Engineer: The binder covers a patch of short helices and loops on the 3-isopropylmalate dehydratase small subunit, where aromatic side chains lie among lysines and glutamates.

The target sequence is: MEKFTTLTGIAAPLAMENVDTDMIIPKQFLKTIKRTGLGAGLFYEHRFDEQGEEIADFVLNRALYNGAKILVTGGNFGCGSSREHAPWALLDFGIRCIIAPSFADIFHNNCFKNGILPVTLPREDVDRLMEGAERGANTTLTVDLEAQTITGASSDGGDGGSISFHIDPFNKQCLLEGHDDIALTLKREDKIAGFEAGQKQDQPWQWTGQTQEGGT

The starting design, a 91-residue minibinder, is: GPLTPEERERYEKMERHLKFFKKIHRFFSEVFREEGEEFSDEDLEDIIEFLEKPVRFMKEKFGDLGDEELEEEIRKMEELIRAMKRELEGR

Analyst: Every structure and outcome here is a computed prediction, with no binding measurements behind it. Each round mutates the reference, meaning the best binder so far.

Engineer: Binder Phe28, in helix 1, rests on target Gln28 and Phe29, while Phe57, in helix 2, covers target Gln51, Gly52 and Glu53. Briefly: Phe28Val with Phe57Tyr, and binding?

Analyst: They impair predicted binding severely, leaving no reliable pose. Valine may leave a gap, or tyrosine's hydroxyl may suit the target loop poorly, but the two effects can't be separated.

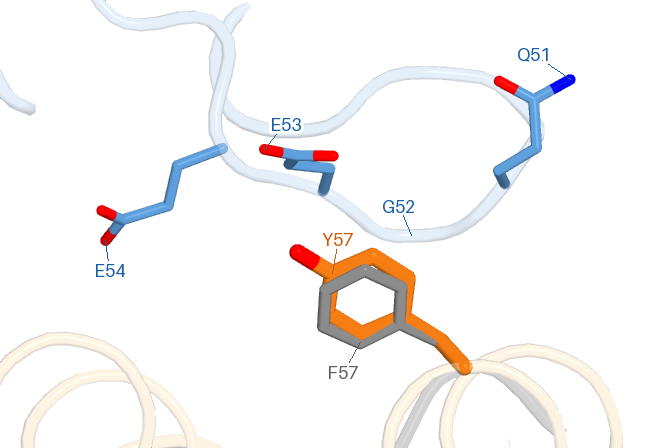
Phe57Tyr overlaid on the reference pose beside target Gln51 to Glu54, with the old side chain gray, the new one orange and target residues blue. Each close-up shows one of several predicted models, with close polar atoms joined by dashes; the text follows the consensus of the predictions, so the two can differ.

Engineer: Does Phe57Leu alone, replacing the ring against that same loop, make the binder stick better?

Analyst: No, predicted binding is much worse, and the binder's placement becomes uncertain. Leucine is still hydrophobic, so the loop probably needs the breadth of a flat ring.

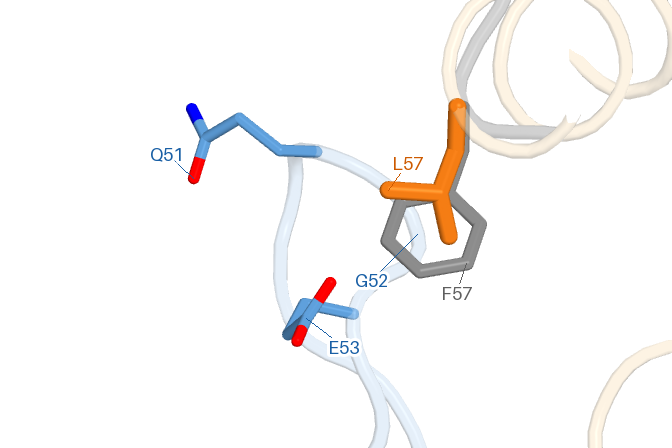
Phe57Leu beside target Gln51, Gly52 and Glu53.

Engineer: Binder Phe27 touches target Phe29, Lys34, Gly37 and Leu38. Binder Phe28 and Phe50 share target Gln28 and Phe29, with Phe50 also reaching Tyr44. Are Phe27Met, Phe28Leu and Phe50Thr a help, a hindrance, or neither?

Analyst: A large hindrance in the prediction, with no dependable complex. Removing three rings together probably strips too much packing from around target Phe29.

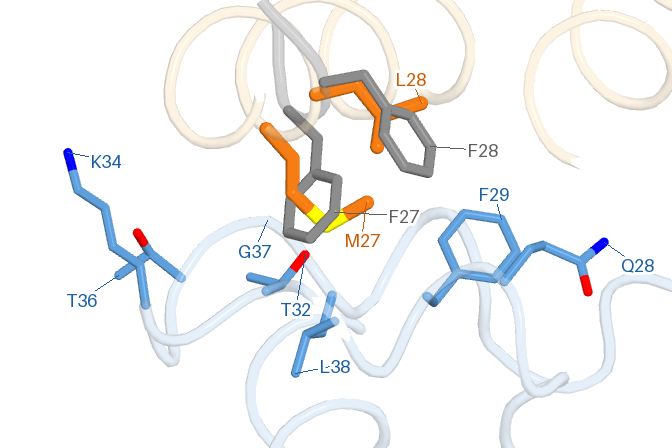
Phe27Met and Phe28Leu near target Gln28, Phe29, Lys34, Gly37 and Leu38.

Engineer: Phe27Arg changes that same helix 1 site, and Phe39Asn replaces a binder loop residue lying against target Lys31. Their effect on binding?

Analyst: They are predicted to impair it greatly, and no clear pose emerges. Arginine may be repelled by target Lys34, while asparagine offers little nonpolar surface to Lys31's carbon chain.

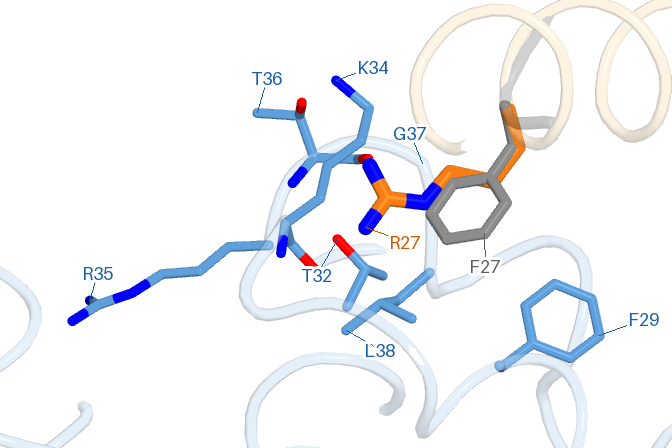
Phe27Arg overlaid on the reference pose near target Phe29, Lys34, Arg35 and Leu38.

Engineer: Binder Glu35, late in helix 1, touches and hydrogen-bonds to target Thr32. Does Glu35Leu tighten binding?

Analyst: No, modelled binding is far worse, without a trustworthy pose. Leucine's side chain cannot make that hydrogen bond, which may account for the loss.

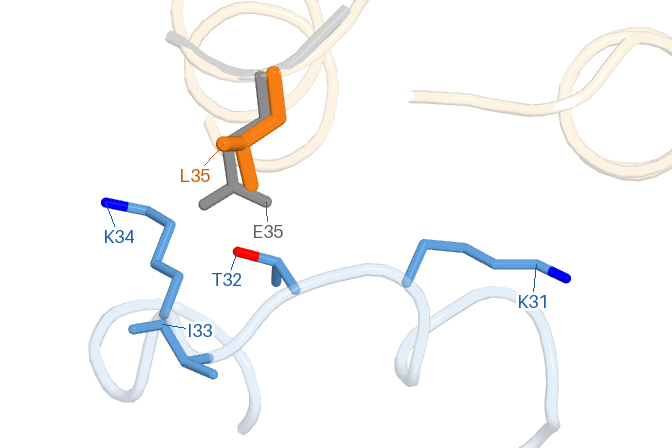
Glu35Leu beside target Lys31, Thr32, Ile33 and Lys34.

Engineer: In helix 1, Lys13 forms a salt bridge with target Glu53, and Val31 sits against target Thr32 and Lys34. Your verdict on Lys13Glu with Val31Asn?

Analyst: A major predicted hindrance, and the docking is unresolved. Reversing the charge probably turns attraction into repulsion, though making the valine site polar could also contribute.

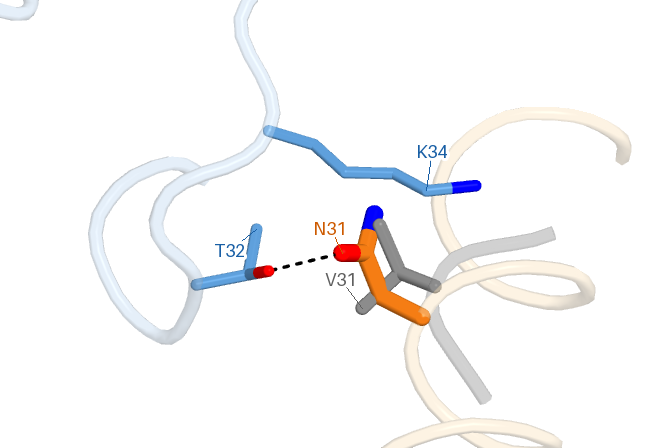
Val31Asn beside target Thr32 and Lys34.

Engineer: Gly63, in binder helix 2, has no lasting contact with the target. What does Gly63Leu do to binding?

Analyst: It improves predicted binding and joins the reference. Leucine makes no consistent contact either, so the interface doesn't explain the gain. It may stabilize the helix, since it favors that shape more than glycine does.

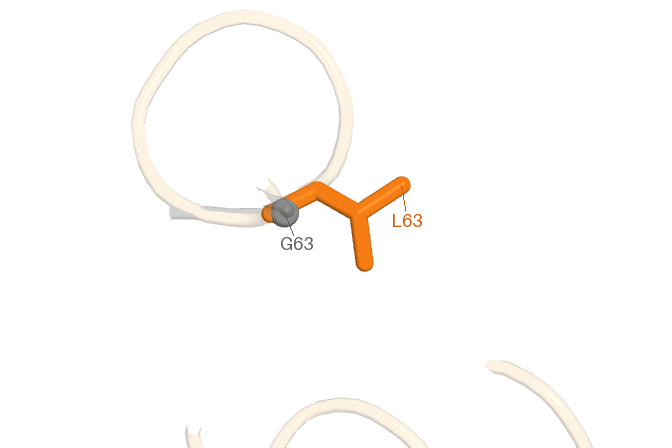
Gly63Leu, with no target residue near enough to draw.

Engineer: Binder Phe20 meets target Ala40, Tyr44, Arg47 and Phe48. Binder Phe27 now touches target Thr32 alongside its earlier partners, and Phe39 still meets target Lys31. Do Phe20Gln, Phe27Val and Phe39Leu give a better grip?

Analyst: Yes, computed binding improves, and all three carry forward. Gln20 hydrogen-bonds to target Arg47 and the Ala40 backbone while resting against Ala40 and Phe48. Val27 keeps target Phe29 and Gly37, and Leu39 keeps Lys31. Target Lys34 gains a salt bridge with binder Glu34 but loses packing with binder Glu30 and Val31, and binder Ile24 leaves target Tyr44. The new polar bonds plausibly outweigh the lost packing, though no single mutation can take the credit.

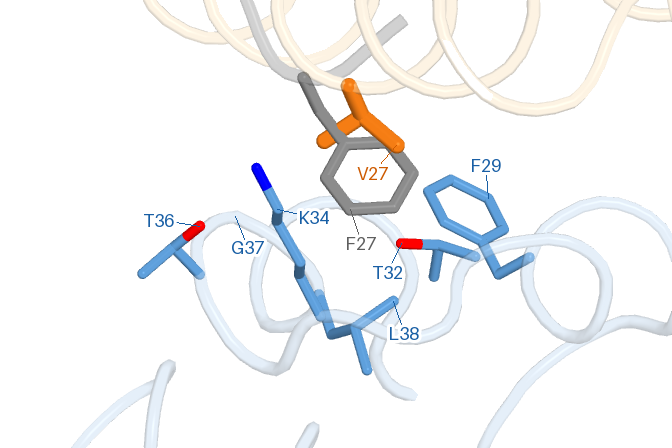
Phe27Val near target Phe29, Thr32, Lys34, Gly37 and Leu38.

Engineer: Ile47, in helix 2, only grazes target Lys31. Is Ile47His a help or a hindrance?

Analyst: A large predicted hindrance. Yet histidine touches target Gln28 and Lys31 and hydrogen-bonds to the Gln28 backbone. Binder His17 also trades its hydrogen bond to the target Glu54 backbone for contact with Phe48 and Glu53. These contacts don't explain the drop, though partly burying a polar ring might be costly.

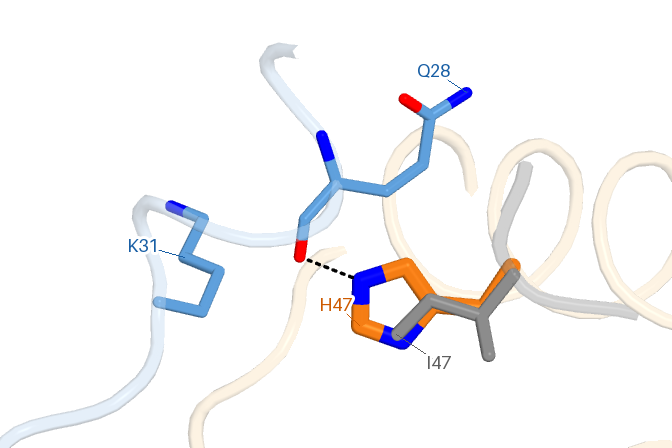
Ile47His beside target Gln28 and Lys31.

Engineer: Lys19 and Glu38, both in helix 1, make no persistent target contact. Lys19Thr with Glu38Arg, and binding?

Analyst: They improve it in the prediction, and both enter the reference. Neither new side chain settles against the target. Binder His17 makes the same trade as in the previous round, which went the other way, so the cause remains unclear.

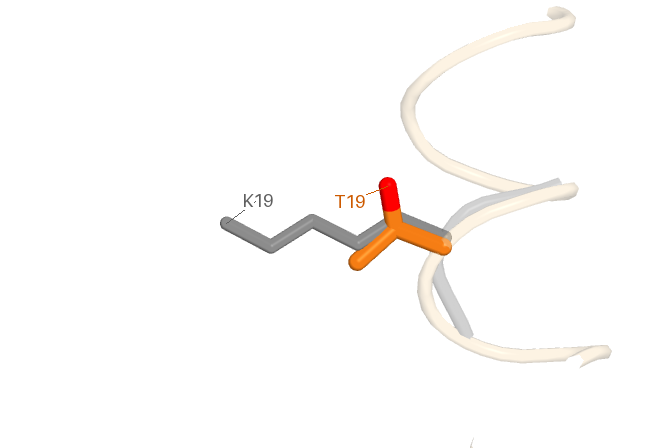
Lys19Thr, with no target residue within drawing range.

Engineer: Binder Val27 touches target Phe29 and Gly37, Glu30 brushes target Lys34 and Thr36, and Asp46, in helix 2, pairs with target Lys27. Do Val27Asp, Glu30Asp and Asp46Arg strengthen binding?

Analyst: No, it is predicted to be far weaker, with no settled pose. Likely costs are a charge against the target's Phe29 ring and a positive side chain facing its Lys27.

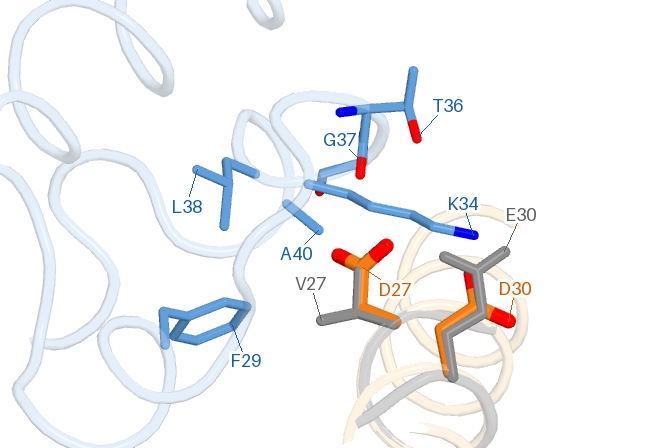
Val27Asp and Glu30Asp overlaid on the reference pose near target Phe29, Lys34, Thr36 and Gly37.

Engineer: Binder Glu34 pairs with target Lys34, Ile47 now rests on target Gln28, and Phe50 covers target Gln28, Phe29 and Tyr44. How do you judge Glu34Lys, Ile47Val and Phe50Arg?

Analyst: A severe hindrance to modelled binding. The binder can't be placed reliably. I suspect the reversed charge and the loss of nonpolar packing, but neither is isolated.

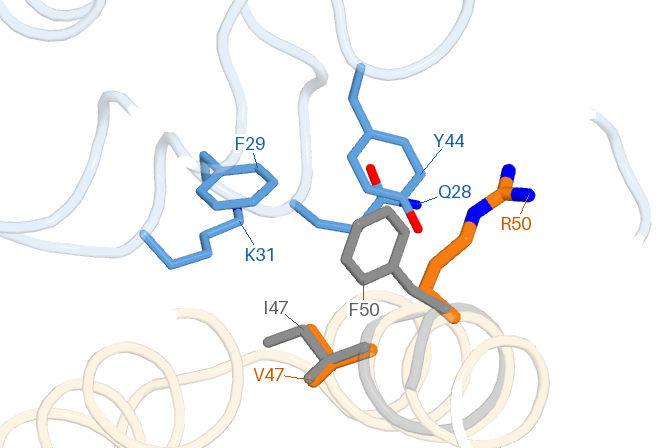
Phe50Arg and Ile47Val overlaid on the reference pose near target Gln28, Phe29, Lys31 and Tyr44.

Engineer: Binder Gln20 hydrogen-bonds to target Ala40 and Arg47, with Glu34 and Ile47 placed as before. What do Gln20Met, Glu34Asp and Ile47Thr do?

Analyst: They impair predicted binding sharply. Met20 retains only target Ala40, while Asp34 and Thr47 scarcely reach target Lys34 and Gln28, respectively. Binder Lys13 and His17 lose packing on target Glu53, as does Ile24 on target Phe29. Methionine offers neither glutamine's amide nor phenylalanine's ring, and aspartate is probably too short for the salt bridge.

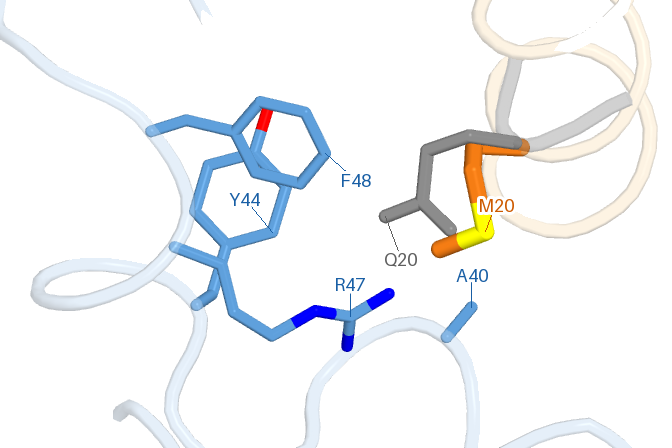
Gln20Met beside target Ala40, Tyr44, Arg47 and Phe48.

Engineer: Binder His17 lies against target Phe48, Glu53 and Glu54, Glu34 holds its salt bridge, and Lys53, in helix 2, skims target Glu50 and Gln51. Does the binder stick better with His17Glu, Glu34Asp and Lys53Ile?

Analyst: No, expected binding is much worse, and no convincing pose remains. Adding an acid and removing a base beside the target's glutamates probably creates repulsion, and Asp34 may again fall short.

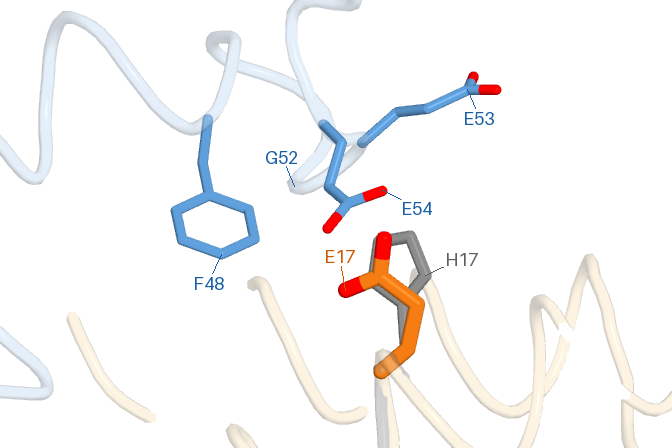
His17Glu overlaid on the reference pose near target Phe48, Gly52, Glu53 and Glu54.

Engineer: Binder Gln20 bonds to target Ala40 and Arg47, and Ile24, a turn along, touches target Phe29 and Ala40. Do Gln20Arg and Ile24Leu help or hinder?

Analyst: They hinder predicted binding greatly. Arg20 still touches target Ala40 and Phe48, but loses the hydrogen bonds and brings positive charge near Arg47. Leu24 keeps both partners. Binder Lys13 and His17 lose packing on target Glu53, and His17 on Glu54 too. Repulsion is a plausible cause, though leucine's shape may matter.

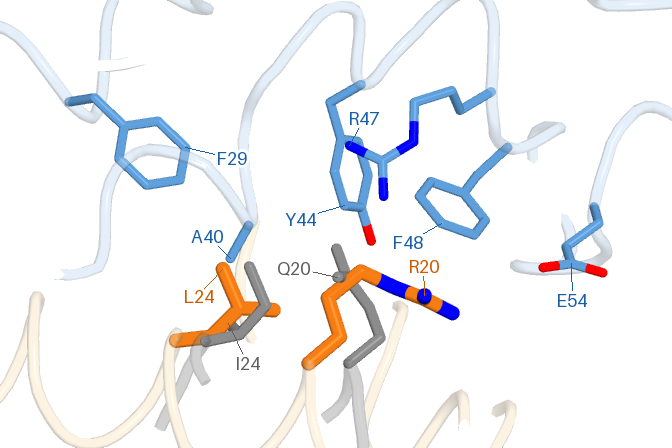
Gln20Arg and Ile24Leu near target Phe29, Ala40, Arg47 and Phe48.

Engineer: Binder Glu35 now only brushes target Lys31 and Ile33, while Phe50 still covers target Gln28, Phe29 and Tyr44. Briefly: Glu35Val with Phe50His?

Analyst: They impair computed binding heavily, leaving the pose undetermined. Histidine's smaller, more polar ring may suit that aromatic patch poorly, and valine may weaken the end of helix 1.

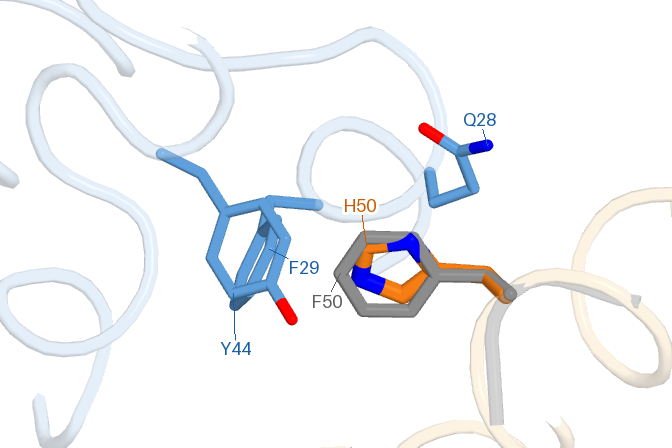
Phe50His overlaid on the reference pose beside target Gln28, Phe29 and Tyr44.

Engineer: Binder Lys13 pairs with target Glu53, while Glu35 lightly touches target Lys31 and Ile33, and Lys53 skims target Glu50 and Gln51. Do Lys13His, Glu35Val and Lys53Tyr improve the hold?

Analyst: No, predicted binding is far worse, with no credible placement. Histidine is mostly neutral, so losing both lysines probably weakens attraction to the acidic loop. Val35 may add to the damage.

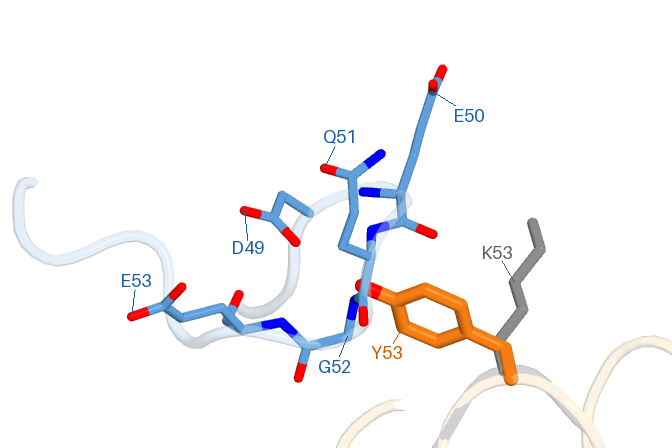
Lys53Tyr overlaid on the reference pose near target Asp49 to Glu53.

Engineer: Which design comes out best overall?

Analyst: The one carrying Lys19Thr, Phe20Gln, Phe27Val, Glu38Arg, Phe39Leu and Gly63Leu. It is predicted to bind far better than the start, with a confidently modelled interface.

Its sequence is: GPLTPEERERYEKMERHLTQFKKIHRVFSEVFREEGERLSDEDLEDIIEFLEKPVRFMKEKFLDLGDEELEEEIRKMEELIRAMKRELEGR

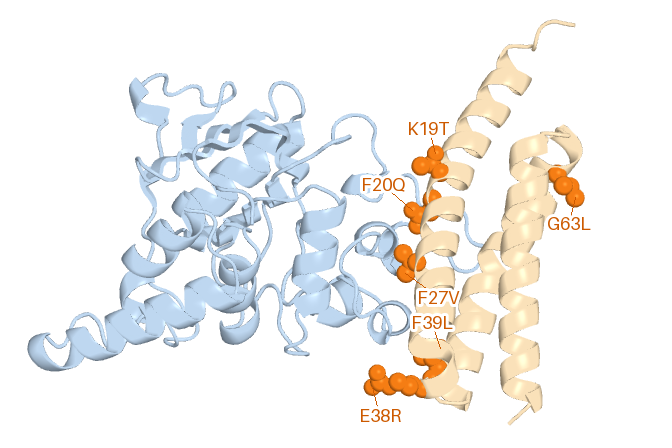
The final complex, with the target pale blue, the binder pale orange and side chains that differ from the start as orange spheres.

Engineer: So what does this target want from a binder?

Analyst: The predictions favor a nonpolar center, with binder Ile24, Val27, Phe28, Ile47 and Phe50 covering the area around target Gln28, Phe29 and Tyr44. They also favor phenylalanine at binder position 57, against target Gln51 to Glu53. Rings aren't needed everywhere: valine at 27 and leucine at 39 do well alongside a glutamine at 20 that hydrogen-bonds to target Ala40 and Arg47.

Around that center, they favor matched charges. Binder Lys13 and Arg16 face target Glu53 and Glu54, with His17 packed alongside, while binder Glu34, Asp43 and Asp46 face target Lys34, Lys31 and Lys27. Positions away from the interface can matter too, as Gly63Leu suggests.

The clearest things to avoid are Phe57Leu, Glu35Leu and Ile47His, each predicted to be very harmful alone. With less certainty, because the mutations come in groups, the predictions also disfavor reversing the paired charges, shortening binder Glu34, putting a charge at 20 or 27, and giving up phenylalanine at 28 or 50.